Fitting a Nanobody to a Bacterial Carrier Domain

A surface that mixes oily and charged side chains poses a double problem: a binder must cover the nonpolar groups while replacing the water it strips from the polar ones. The largely helical site on this bacterial carrier domain-containing protein was such a surface, with leucines and a valine alongside histidines, acidic residues and an arginine. All structures here were modeled, so every effect on binding should be read as a prediction, not a measurement.

Target sequence: MTRSEQLKALRADVDALVHADEATVLAALPQWDSLAILLVVSHFEHVHEIEITGAQVRACRTVGDILNLIHSLS

Starting nanobody: QVQLVESGGGLVQPGGSLRLSCAASRSLEGALRYGWYRQAPGKERESVASHVLLFPPYYADSVKGRFTISRDNAKNTVYLQMNSLKPEDTAVYYCTTRYVDEFDRSWGQGTQVTVSS

In silico complex, binder last:
């Protein structure tokens, strides 16, 4: 899966990220809340079979930081 | 750490039905994932059915249309309804859960299901 495909798949599952690119700062997103974080964790569990925590997602600053979790935890 | 206790296993004839239960010590309303695995003698543990929050349930091809995973949040219990049982379904069945704050899944002790005439 390419990085572009990973971003597209993530946006499809997480409404808060629908217009985001890798440089997007998560804290600037109007819908970046606890539900958005759960959707990211669920996306990783279901799509990538990667077990991440809400704390790991919350520690990310940009959308690119979230995509980096795909490789750093596998 | 979540405690999981399976029950409902037993001996059943081919074509019969069983419902497995898994009582969880932590509220299932917060569960990210819950599921059932099985292990037959001499085989590796395999996924049977699972449910990840906000996604459709997964079923192994060997059990599709025969098994149904569900939960009851009020009873804090996960179920596996097993219909049209075959001798090949004979195994120890394990419940598993994962919560968003956990790095690893929790596992139950297992319940034996034996399908034999």
């Amino acid at each position: 899966m390419t990085r572009s495909e990973q971003l597209k798949a993530l946006r499809a599952d997480v409404d808060a990220l629908v217009h985001a690119d890798e440089a997007t700062v998560l804290a600037a997103l109007p819908q970046w809340d606890s539900l958005a974080i759960l959707l990211v964790v669920s996306h990783f569990e279901h799509v990538h079979e990667i077990e991440i925590t809400g704390a790991q997602v919350r520690a990310c600053r940009t959308v690119g930081d979230i995509l980096n979790l795909i490789h750093s935890l596998s | 750490q979540v405690q999981l206790v399976e029950s409902g296993g037993g001996l059943v004839q081919p074509g019969g039905s069983l419902r497995l239960s898994c009582a969880a010590s932590r509220s299932l309303e917060g569960a990210l994932r819950y599921g059932w695995y099985r292990q037959a003698p001499g085989k590796e543990r395999e996924s049977v059915a699972s449910h990840v929050l906000l996604f459709p349930p997964y079923y192994a091809d060997s059990v599709k249309g025969r098994f149904t995973i569900s939960r009851d949040n009020a009873k804090n219990t996960v179920y596996l309804q097993m219909n049209s049982l075959k001798p090949e379904d004979t195994a120890v069945y394990y419940c598993t859960t994962r919560y968003v704050d956990e790095f690893d899944r929790s596992w139950g002790q297992g319940t034996q299901v034996t399908v034999s005439s």

Residues are numbered sequentially along each chain, not by an antibody scheme. Each round mutated the parent, the best nanobody so far, and compared the variant with it.

The first round combined Phe103→His and Arg105→His in CDR3. The starting design had no reliable pose, so neither original residue had known contacts. The variant was predicted to bind worse and also lacked a dependable pose, leaving the cause unclear.

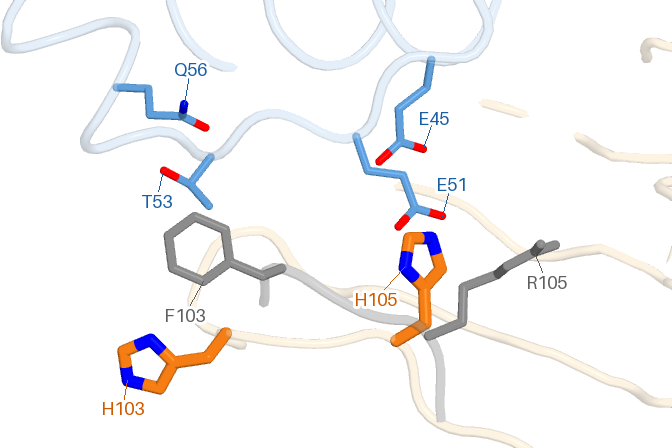
Phe103→His and Arg105→His near target Glu51 and Thr53, with old side chains in gray, new ones in orange and target residues in blue. These views use one predicted model apiece and draw its polar contacts as dashes; the text counts only contacts that most of the models share.

Round 2 made Leu53→Ile in CDR2, again with no established contacts to go on. Predicted affinity decreased. The mutation moved a branch closer to the backbone, but with neither design convincingly docked, contacts offered no explanation.

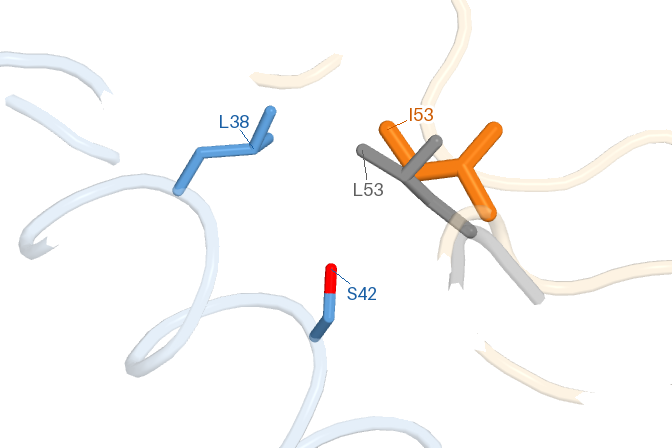
Leu53→Ile beside target Leu38 and Ser42.

Round 3 tried Phe103→Pro in the still unplaced CDR3. This was predicted to improve binding, and the variant became the parent. A credible pose emerged, with Pro103 just grazing target Glu51 and Thr53. So little contact suggested that proline, which restricts backbone rotation, helped by shaping the loop.

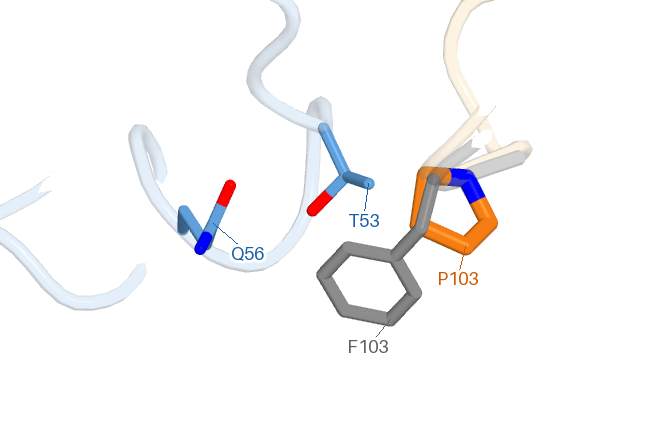
Phe103→Pro near target Thr53 and Gln56.

In round 4, Pro103→Leu and Arg105→Leu replaced that proline and an arginine that formed a salt bridge with target Glu51. The variant was predicted to bind worse, and its placement became uncertain. Lost rigidity, lost charge pairing or both could have been responsible.

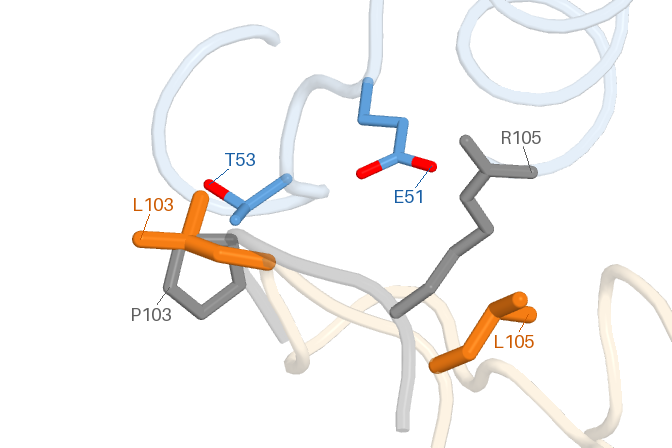
Pro103→Leu and Arg105→Leu near target Glu51 and Thr53.

Round 5 introduced Tyr58→Lys in CDR2, where the tyrosine had no consistent contact with the target. Predicted affinity was essentially unchanged, and the parent stayed. The lysine lay against target His46 and hydrogen-bonded to its backbone, a gain perhaps offset by the cost of immobilizing a flexible side chain.

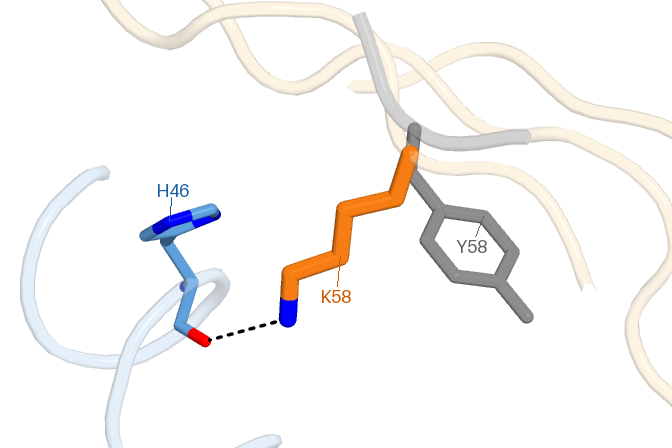
Tyr58→Lys beside target His46.

Round 6 tested Arg98→Gln in CDR3. The arginine rested against target Glu45 and Glu51, formed a salt bridge with Glu45 and hydrogen-bonded to the backbone of Ile52. Predicted affinity decreased sharply, and no reliable pose remained. Shorter and neutral, glutamine probably could not serve both the acid and the backbone.

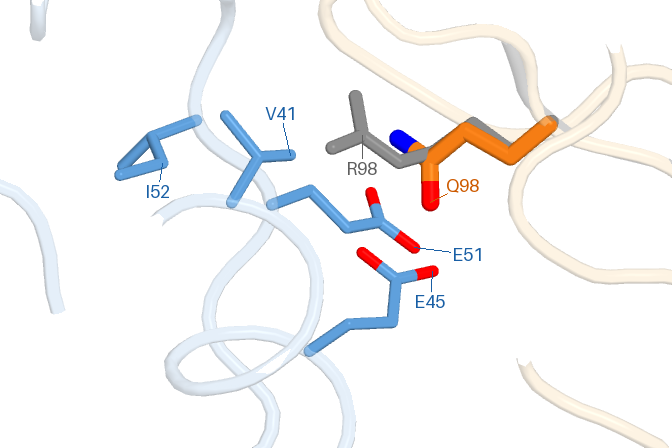
Arg98→Gln, overlaid on the parent's pose, with target Glu45, Glu51 and Ile52.

Round 7 paired Leu54→Phe in CDR2 with Asp101→Glu in CDR3. The leucine packed against target Leu39, while the aspartate only brushed target Thr53. The variant was predicted to bind far better and became the parent. Phe54 now covered target Leu35, Leu38 and Leu39. Glu101, one methylene longer, lay against target Gly54, hydrogen-bonded to the backbone of Ala55 and formed a salt bridge with Arg58. Pro103 also settled onto the target, although nanobody Leu32 and Leu53 each lost some packing. Both mutations plausibly supplied useful reach, but their contributions could not be separated.

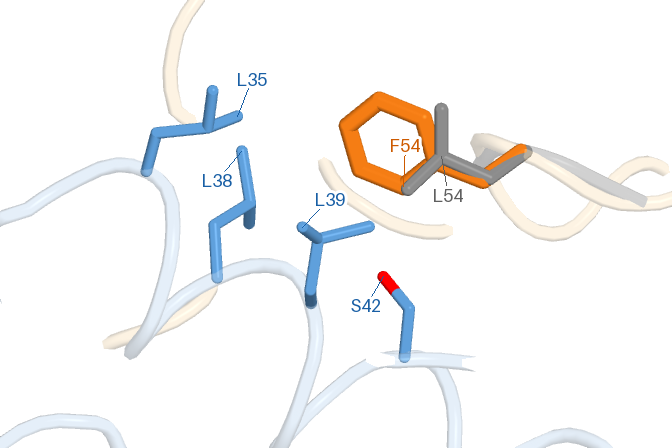
Leu54→Phe among target Leu35, Leu38 and Leu39.

Round 8 made Arg98→Lys and Glu101→Gly, altering the residues paired with target Glu45 and Arg58, respectively. Together they were predicted to impair binding severely, and the model no longer gave a trustworthy pose. Lysine kept the charge but offered fewer hydrogen-bonding options than arginine, while glycine gave up the acidic side chain entirely. Either might have mattered.

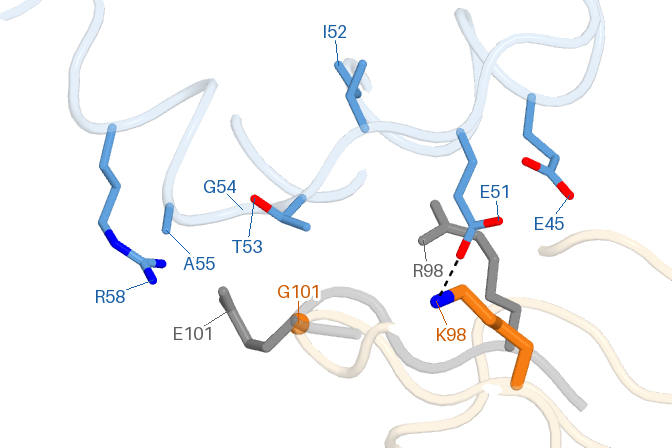
Arg98→Lys and Glu101→Gly with target Glu45, Ile52, Ala55 and Arg58.

Round 9 turned to CDR1 with Leu32→Phe, at a leucine nestled against target Val41 and Glu45. A large decrease in predicted affinity followed. The ring added contacts with target Leu38 and Ser42, but nanobody Val52 and Arg98 lost their packing against Glu45. The extra bulk apparently disturbed its neighbors, so touching more residues did not mean a better fit.

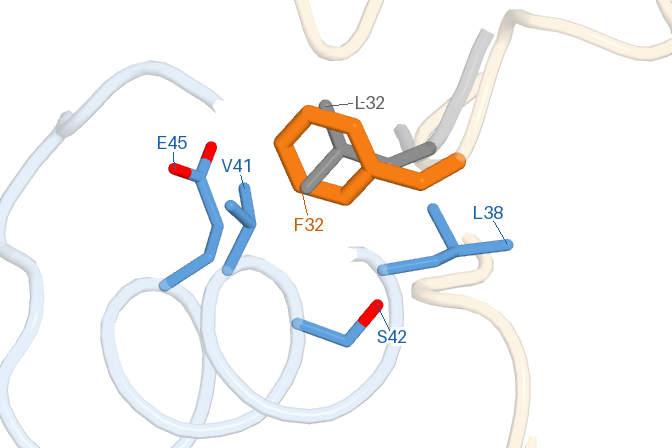
Leu32→Phe against target Leu38, Val41, Ser42 and Glu45.

Round 10 combined Leu32→Phe with Phe55→Tyr in CDR2, where the original ring sat against target Asp13, Ser42, His43 and His46. This variant was also predicted to bind much worse than the parent. Tyr55 kept those contacts and added a hydrogen bond to Asp13, but Phe54 slipped off target Leu35 and Arg98 again lost packing on Glu45. Since Phe32 alone had caused a large predicted loss, the tyrosine's own effect remained unknown.

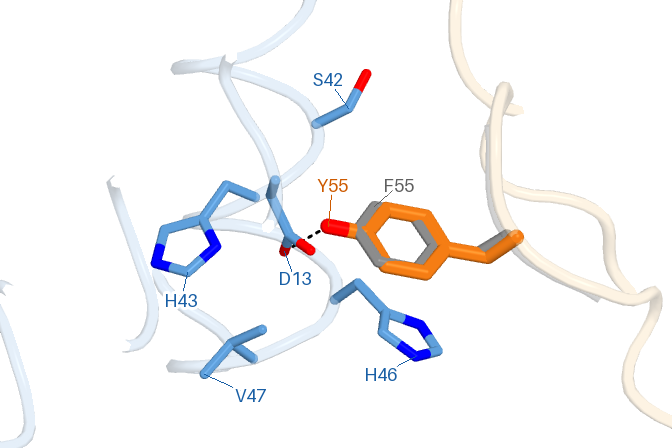
Phe55→Tyr among target Asp13, Ser42, His43 and His46.

Round 11 made Arg105→Lys at the salt bridge to target Glu51. The variant was predicted to bind about as well as the parent and was not adopted. Lysine preserved the bridge, and nanobody Leu32 and Leu53 gained contacts with target Ser42. Either positive side chain seemed adequate here.

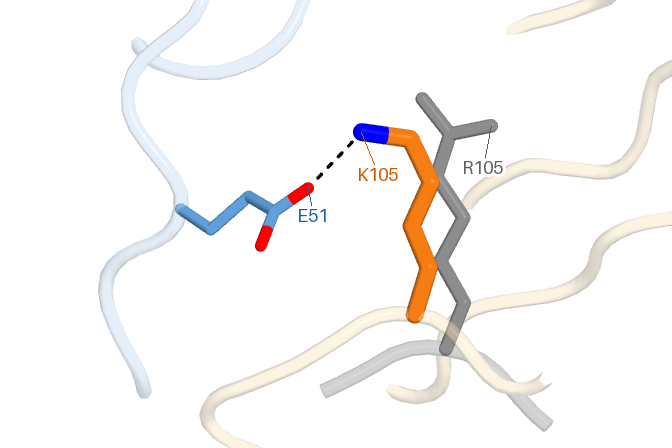
Arg105→Lys facing target Glu51.

Round 12 shortened two side chains through Leu53→Val and Glu101→Asp. The leucine lightly touched target Leu38 and Ser42, and the glutamate engaged target Gly54, Ala55 and Arg58. Predicted affinity decreased. Val53 only skimmed Ser42, Asp101 merely grazed target Thr53, and Arg98 lost packing on Glu45. Aspartate appeared too short to reach the glutamate's partners, though the valine may have shared the blame.

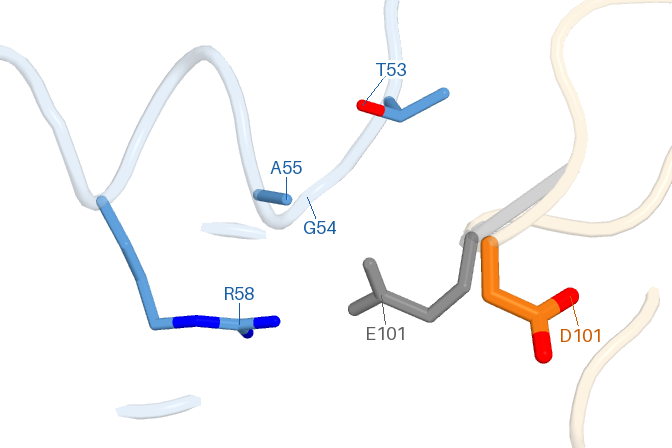
Glu101→Asp near target Thr53, Gly54, Ala55 and Arg58.

Round 13 tried Leu32→Trp at the contact with target Val41 and Glu45. It was predicted to impair binding greatly, and no dependable pose was found. Taken with the phenylalanine result, this suggested too little room for an aromatic ring.

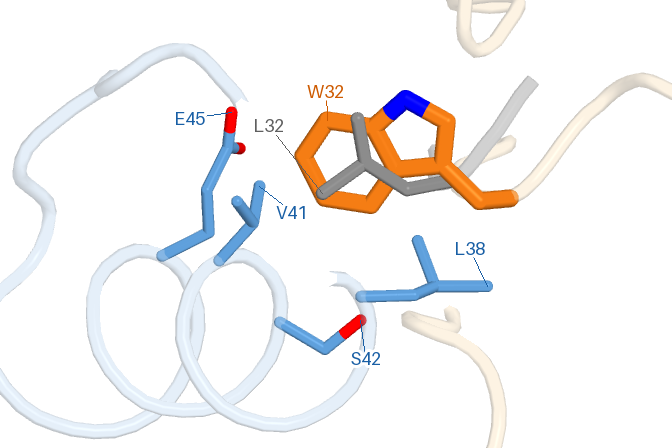
Leu32→Trp near target Leu38, Val41, Ser42 and Glu45.

In round 14, Phe55→Pro removed the ring lying against target Asp13, Ser42, His43 and His46, while Arg105→Ser removed the charge paired with target Glu51. The variant was predicted to bind far worse and could not be placed reliably. It sacrificed a broad contact and a salt bridge at once, and proline may also have distorted CDR2.

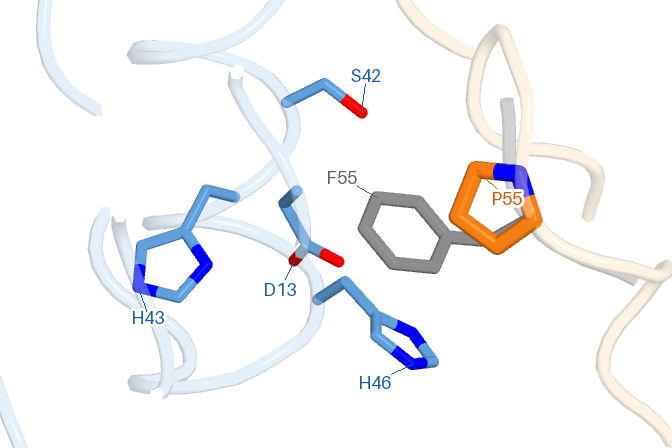
Phe55→Pro near target Asp13, Ser42, His43 and His46.

Round 15 joined Arg33→Tyr in CDR1 with Phe55→Val. The arginine lay against target Glu45 in a salt bridge, and the phenylalanine occupied its site by the target histidines. Predicted affinity decreased steeply, with no convincing pose. Valine probably covered too little of that site, although a bulky, neutral tyrosine beside Glu45 could also have hurt.

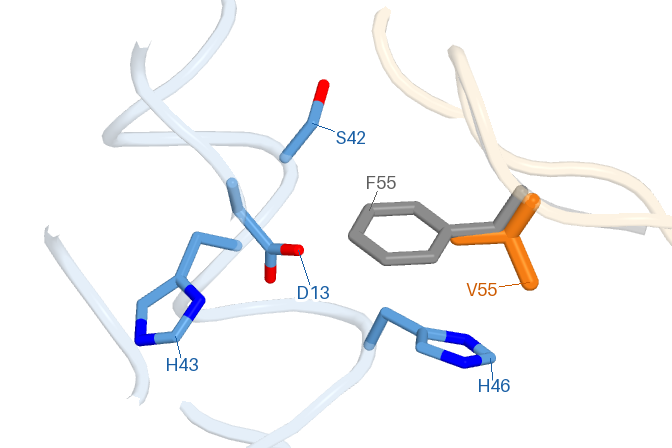
Phe55→Val, overlaid on the parent's pose, with target Asp13, Ser42, His43 and His46.

Round 16 combined Arg33→Ser with Tyr58→Lys, replacing the same partner of target Glu45 and a tyrosine with no lasting contact. The pair was predicted to improve binding and was kept. Ser33 hydrogen-bonded to Glu45, and Lys58 to the backbone of target His46. Nanobody Arg105 gained a salt bridge to Glu45, while Leu32 and Leu53 gained contacts with target Ser42, although Leu32 and Arg98 lost packing on Glu45. The small serine may have made room for Arg105 to take over the charge pairing. Lys58 alone had made little difference, but in an earlier parent, so the credit remained uncertain.

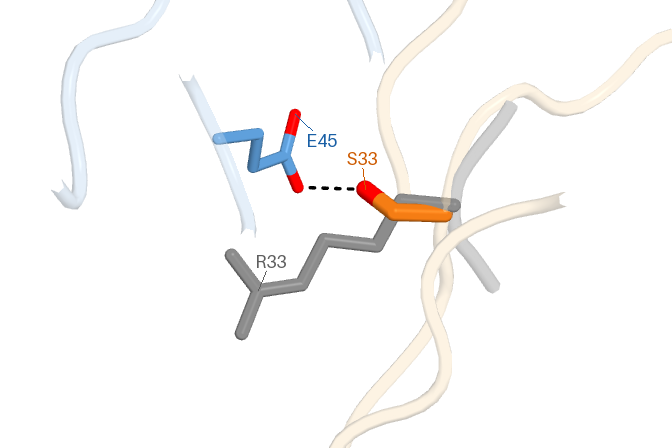
Arg33→Ser beside target Glu45.

This variant was the best overall. Carrying Arg33→Ser, Leu54→Phe, Tyr58→Lys, Asp101→Glu and Phe103→Pro, it had a confidently modeled interface and was predicted to bind far better than the starting design.

Final nanobody: QVQLVESGGGLVQPGGSLRLSCAASRSLEGALSYGWYRQAPGKERESVASHVLFFPPKYADSVKGRFTISRDNAKNTVYLQMNSLKPEDTAVYYCTTRYVEEPDRSWGQGTQVTVSS

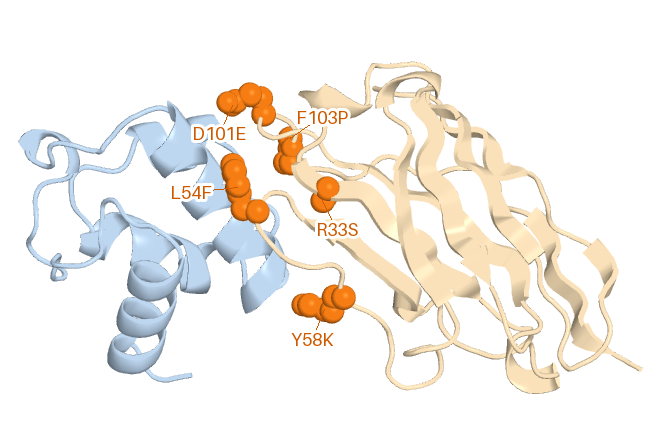
The final complex, with the target in pale blue, the nanobody in pale orange and side chains that differ from the start as orange spheres.

For nonpolar packing, the predictions favored aromatic rings in CDR2: Phe54 over target Leu35, Leu38 and Leu39, and Phe55 by target Asp13, Ser42, His43 and His46. Smaller aliphatic residues, Leu32, Val52 and the untested Val100, filled in along the same helix, and Leu53 made a backbone hydrogen bond to target Ser42.

The favored polar arrangement placed Arg98 and a positive residue at nanobody position 105 against target Glu45 and Glu51, with a small hydrogen-bonding Ser33 nearby and Lys58 at the backbone of target His46. Glu101 supplied an acid long enough to reach target Arg58, and Pro103 probably steadied CDR3. The predictions argued against aromatic bulk at nanobody position 32, isoleucine at 53 and replacement of Arg98. Less directly, because these mutations came in pairs, they also disfavored shrinking Phe55, shortening Glu101 or removing the charge at 105.